User: The target is a primosomal protein from Gammaproteobacteria: MTKKQEKPSNPPSSEQPSLADAPKEVQLAVDLIYLLETHEIEPEIALSALEIVKNDLLAKLNQHK

The starting design is a 93-residue minibinder: SIRRPIRIMRTVFRRFAGRIRGHLAAGDHDAAGAFASRLALYSIRDLRAMRATPGFSDANERALRSIFQDMIRFFQEQGGFDREIAALRRALA

Predicted starting complex, target first:
Amino acid sequence: MTKKQEKPSNPPSSEQPSLADAPKEVQLAVDLIYLLETHEIEPEIALSALEIVKNDLLAKLNQHK
Amino acid sequence: SIRRPIRIMRTVFRRFAGRIRGHLAAGDHDAAGAFASRLALYSIRDLRAMRATPGFSDANERALRSIFQDMIRFFQEQGGFDREIAALRRALA
């Protein structure tokens, strides 16, 4: 008889376990975008702030060498 | 004031809907799913917080229900978001 369809049982959903299925960097990016949208940050200001964050992270990575 | 958070919820919905459509069109189901799940999760959390805020009115409830109904229609149009739809409906119950 027909086997149960094994379609990805982790479609995107509002329940907590399905959110954990996306790669960590994707989950973080969505949360950052949500933060920027909810505070109504202009894209140009957000890009400037993110450049500061990027440089800080690069400095941290360089210190680990 | 509850009016600004309600306006922001609709703005976030419109922007997230655009991103979901774009990622689906590009075949990036992980990203589309992340945006969809977060939209539902945060909207439900914010709805509950607003309902608990002093001064929350019947007009505020109607506006939020309208946004949630628009979200449900959007997810129905895309397909594959039954869990988000169910969660949004439960929050309105």

Where do they meet?

Reply: Mostly along a helical stretch of the target. The binder's first helix sets Ile8, Val12 and Phe16 against the surface around target Val30, Tyr34 and Thr38, while its arginines pair with target Glu37 and Glu40. The second helix runs from target Pro23 past Asp31 to Tyr34, and the fourth reaches target Ser13 and Glu15. All structures and binding effects here are computed, not measured.

User: Does the binder edit S37T tend to improve or spoil binding?

Reply: It is predicted to do neither. Ser37, in the second helix, only grazes target Ser18 and Leu19. Threonine adds a methyl group and rests against that leucine, but to no evident benefit, so serine stays.

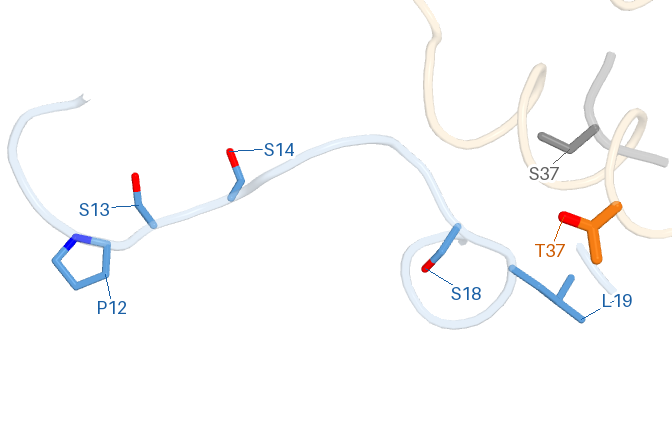
S37T is shown with the old side chain gray, the new one orange, and target Pro12, Ser13, Ser14, Ser18 and Leu19 blue. These views use one predicted model apiece and draw its polar contacts as dashes; some don't hold up in repeat predictions, and the text doesn't count them.

User: What's the verdict on E84D?

Reply: Neutral, with predicted binding unchanged. This fourth-helix side chain gets shorter but keeps its charge, and neither version has a lasting contact with the target.

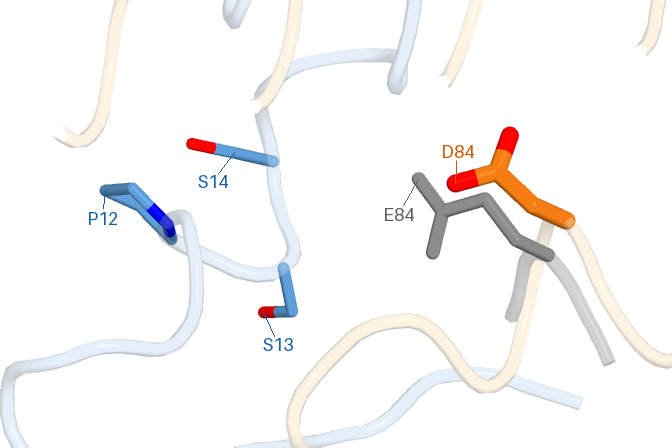
E84D is shown with target Pro12, Ser13 and Ser14.

User: Does the F35R candidate still hold onto the target as well as before?

Reply: No, it is predicted to hold on far less well. Phe35, in the second helix, lies against target Val30 and Ile33. With arginine, the binder cannot be placed reliably, plausibly because a charged group suits that greasy patch poorly.

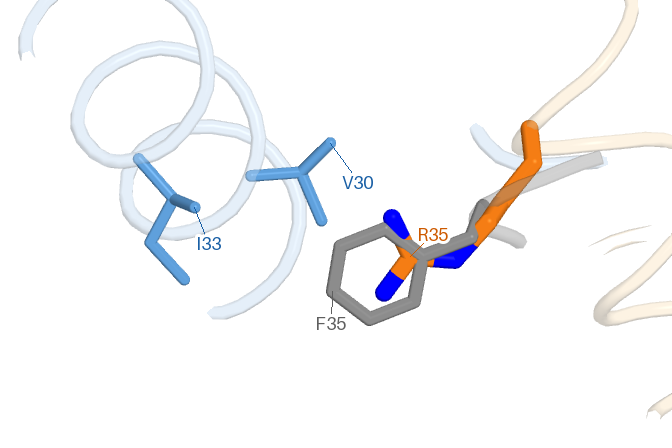
F35R is shown with target Val30 and Ile33.

User: After R45Q, does the binder bind more or less avidly?

Reply: Apparently neither; modelled binding looks unchanged. Arg45, in the second helix, just brushes target Tyr34, and the neutral glutamine makes no consistent contact, so there seems little to lose.

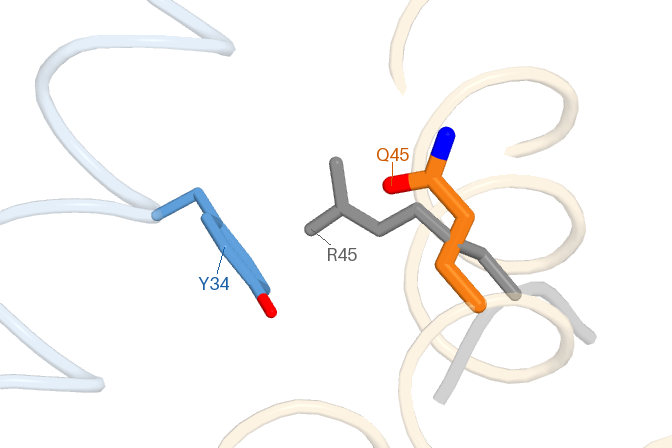
R45Q is shown with target Tyr34.

User: Does Y42Q help or hurt?

Reply: Neither, by prediction. Tyr42, in the second helix, hydrogen-bonds to target Asp31 and leans on target Tyr34; glutamine keeps only the latter contact. The binder shifts, bringing its Arg19, Ala34 and Arg38 against target Ile33, Val30 and Tyr34, respectively, while its Phe16 leaves target Val30. The gains may offset the losses. Tyrosine stays.

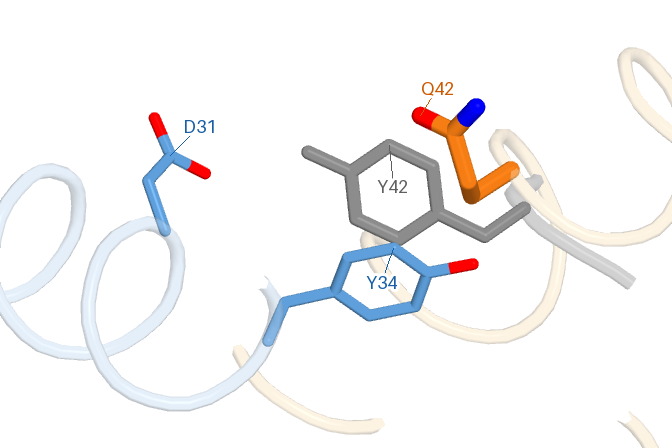
Y42Q is shown with target Asp31 and Tyr34.

User: Would F35L likely compromise the binder's hold?

Reply: Yes, the predicted hold is far weaker, and no dependable binding arrangement emerges. Leucine is hydrophobic, so charge alone cannot explain both results at this position. Taken together, they suggest that target Val30 and Ile33 need the size and flat shape of the phenylalanine ring.

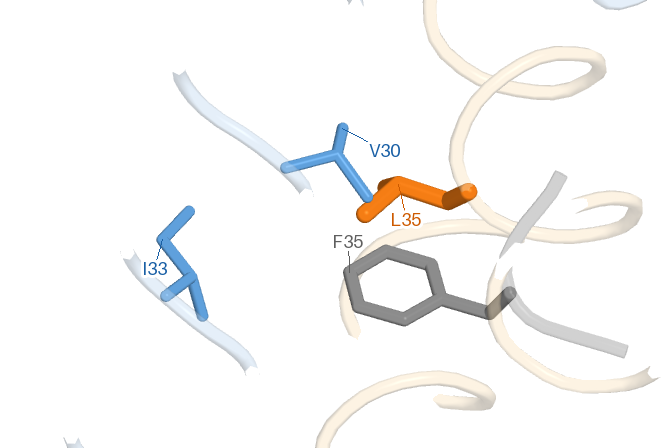
F35L is shown with target Val30 and Ile33.

User: Could you tell me whether H23F tends to improve or spoil binding?

Reply: It seems to do neither in the predictions. Neither ring engages the target steadily from this first-helix position. The binder moves and its Ser37 meets target Leu19, without a net advantage.

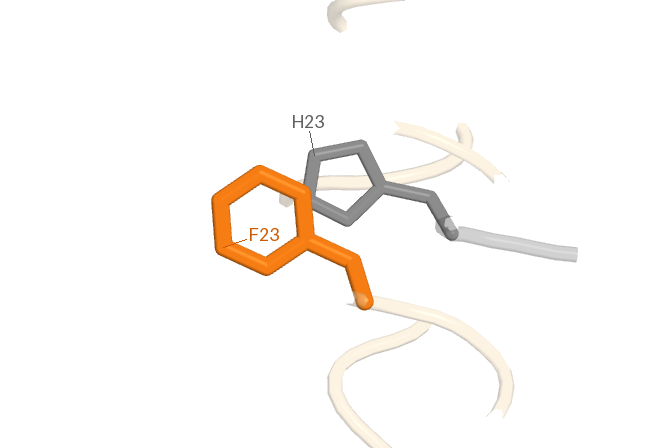
H23F is shown with no target residue near enough to draw.

User: What's the verdict on R83A?

Reply: Neutral: computed binding is about the same. Arg83, in the fourth helix, lies against target Ser13 and Glu15. Alanine gives up both, while a shift brings binder Ser37 onto target Leu19. The arginine's contacts appear dispensable or easily compensated.

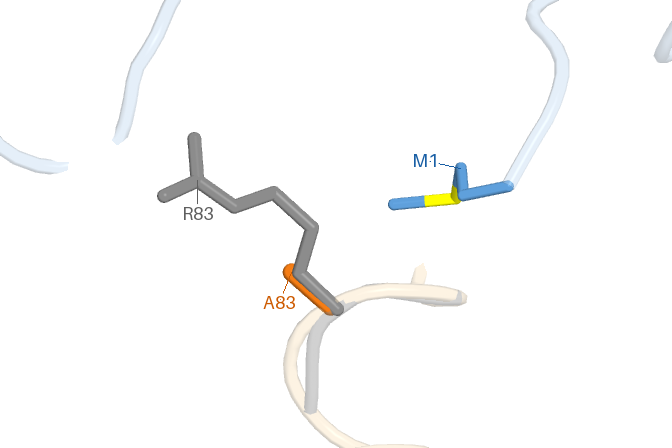
R83A is shown with target Met1, the old binder overlaid on the new pose.

User: Does the R45L candidate hold on as well as before?

Reply: Yes, it is expected to hold about as well. The binder repositions, and leucine loses the arginine's faint touch on target Tyr34. With polar and hydrophobic replacements both tolerated, this position probably contributes little.

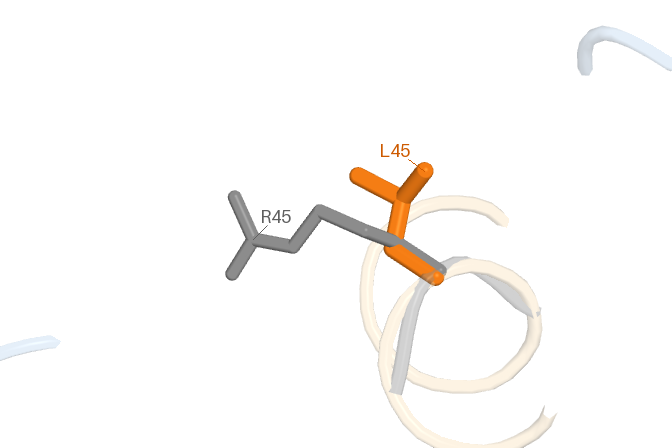
R45L is shown with the old binder overlaid on the new pose and no target residue within drawing range.

User: After D46Y, is binding more or less avid?

Reply: Less avid, according to the prediction. Asp46, in the second helix, hydrogen-bonds to target Tyr34. With tyrosine in its place, the binder's position becomes uncertain. A bulky ring may be a poor substitute for a short carboxylate facing the target's hydroxyl group.

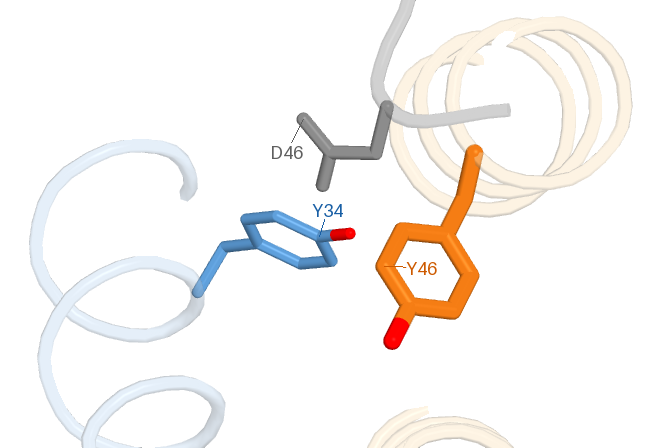
D46Y is shown with target Tyr34.

User: Does R90Y help or hurt?

Reply: Neither, as modelled. Arg90, in the fourth helix, scarcely reaches target Glu15. The binder shifts, and tyrosine finds no steady partner for its ring.

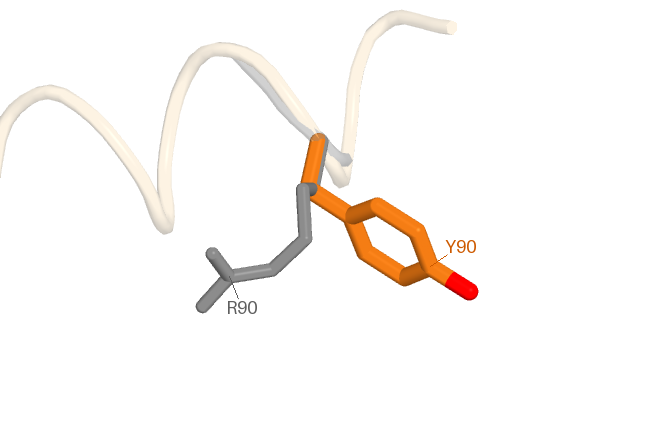
R90Y is shown with the old binder overlaid on the new pose and no target residue close enough to include.

User: Would G33N likely compromise the hold?

Reply: Unlikely; the predicted hold stays about the same. Asparagine adds a polar side chain to the second helix but, like glycine, makes no persistent target contact. The starting sequence remains the best design so far.

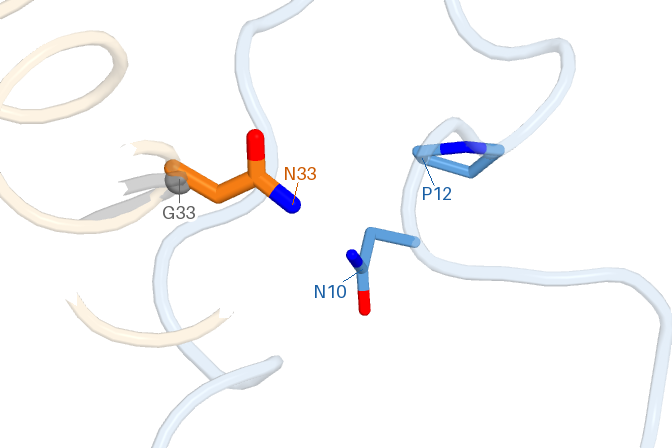
G33N is shown with target Asn10 and Pro12.

User: Does D30I tend to improve or spoil binding?

Reply: It is predicted to improve it. Asp30, early in the second helix, sits against target Pro23, whereas isoleucine settles on Ala22 in the same target loop. Both loop residues are nonpolar, so a hydrocarbon side chain probably suits them better than a charge. This candidate becomes the best design so far.

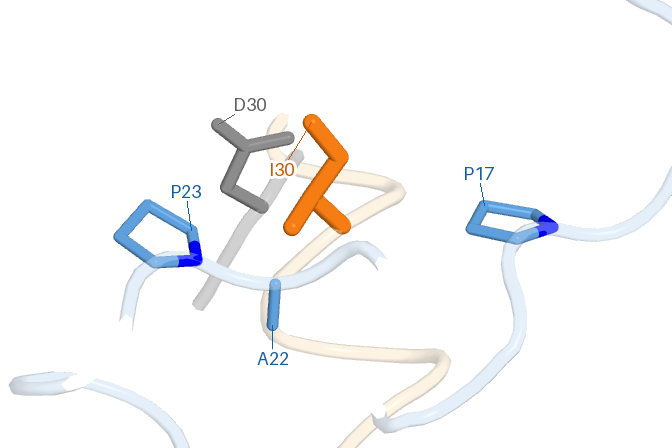
D30I is shown with target Pro17, Ala22 and Pro23.

User: What's the verdict on adding D46W to that design?

Reply: Unfavourable, with weaker predicted binding. Tryptophan still hydrogen-bonds to target Tyr34 and also touches target Thr38, so the contacts alone don't explain the loss. Since tyrosine also fares worse here, small size or negative charge may matter. Binder Asp46 stays.

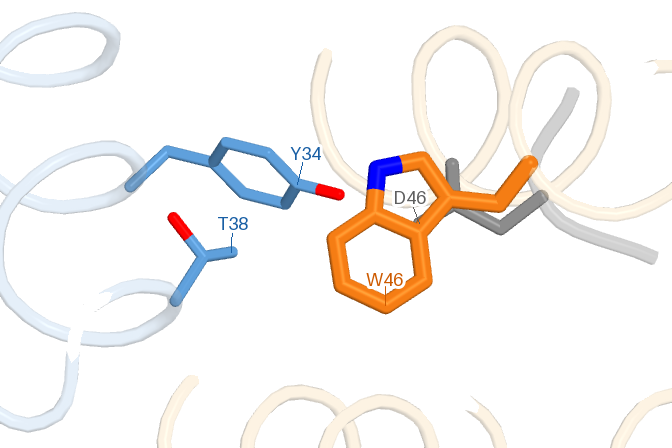
D46W is shown with target Tyr34 and Thr38.

User: Does the A34V candidate hold on as well as the best design so far?

Reply: Yes, and it is predicted to hold even better. Binder Ala34, in the second helix, only skims target Leu19, Ala22, Val26 and Val30. The larger valine nestles against target Val26 and Val30, plausibly filling spare hydrophobic space. The binder also shifts, and its Arg38 gains a hydrogen bond to target Gln27, which may contribute. A34V is carried forward with D30I.

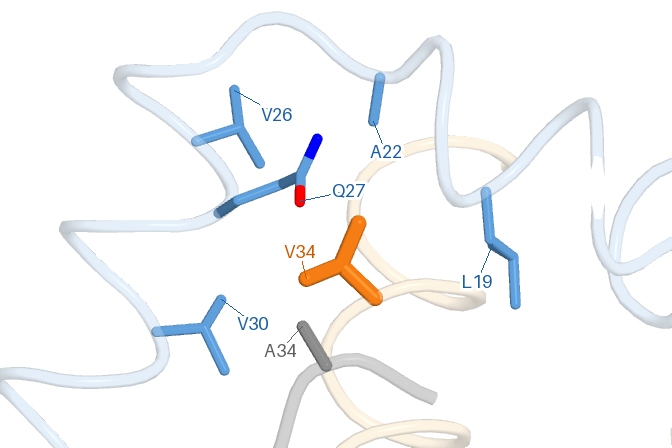
A34V is shown with target Leu19, Ala22, Val26, Gln27 and Val30.

User: After A31T, does that binder bind more or less avidly?

Reply: More avidly, the prediction suggests. Binder Ala31, in the second helix, hardly reaches target Val26, while threonine sits against it. The branched side chain probably closes a small gap, with its methyl group suiting the nonpolar valine. The edit is kept.

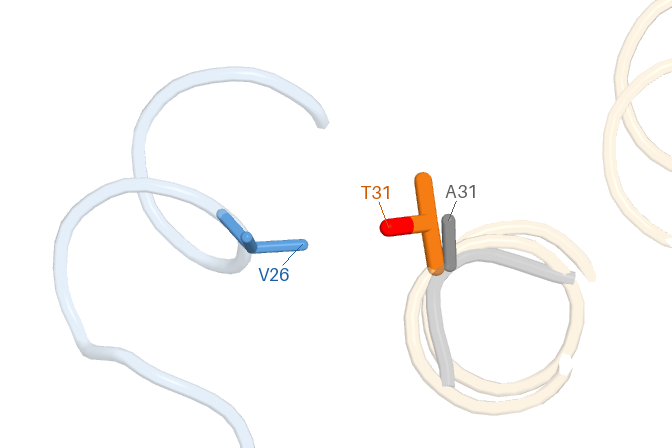
A31T is shown with target Val26.

User: Which design comes out best overall?

Reply: The one combining D30I, A34V and A31T. It is predicted to bind far better than the start, and its interface is modelled with confidence.

Its sequence is: SIRRPIRIMRTVFRRFAGRIRGHLAAGDHITAGVFASRLALYSIRDLRAMRATPGFSDANERALRSIFQDMIRFFQEQGGFDREIAALRRALA

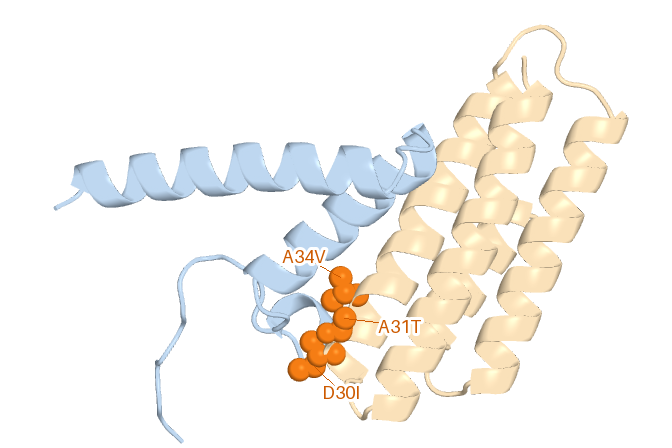
The whole final complex is shown with the target pale blue, the binder pale orange, and side chains that differ from the start as orange spheres.

User: So what does this target want from a binder?

Reply: The predictions favour close coverage of its nonpolar surface by the binder's second helix. That means hydrophobic Ile30 against target Ala22, compact, branched Thr31 against target Val26, Val34 against target Val26 and Val30, and aromatic Phe35 against target Val30 and Ile33.

Beside that patch, they favour the short, acidic binder Asp46 opposite target Tyr34. Binder Arg38 and Tyr42 give target Asp31 polar partners, though position 42 also accepts glutamine. The first helix supplies hydrophobic contacts through Ile8, Val12 and Phe16, with salt bridges from Arg4 and Arg7 to target Glu40 and from Arg15 and Arg19 to target Glu37. No candidate alters those first-helix residues or Arg38, so their importance is inferred from contacts alone.

The edits tried at binder positions 23, 33, 37, 45, 83, 84 and 90 make little predicted difference. What the predictions argue against is a bulky aromatic at binder position 46 and, most strongly, trading the ring of binder Phe35 for arginine or even hydrophobic leucine.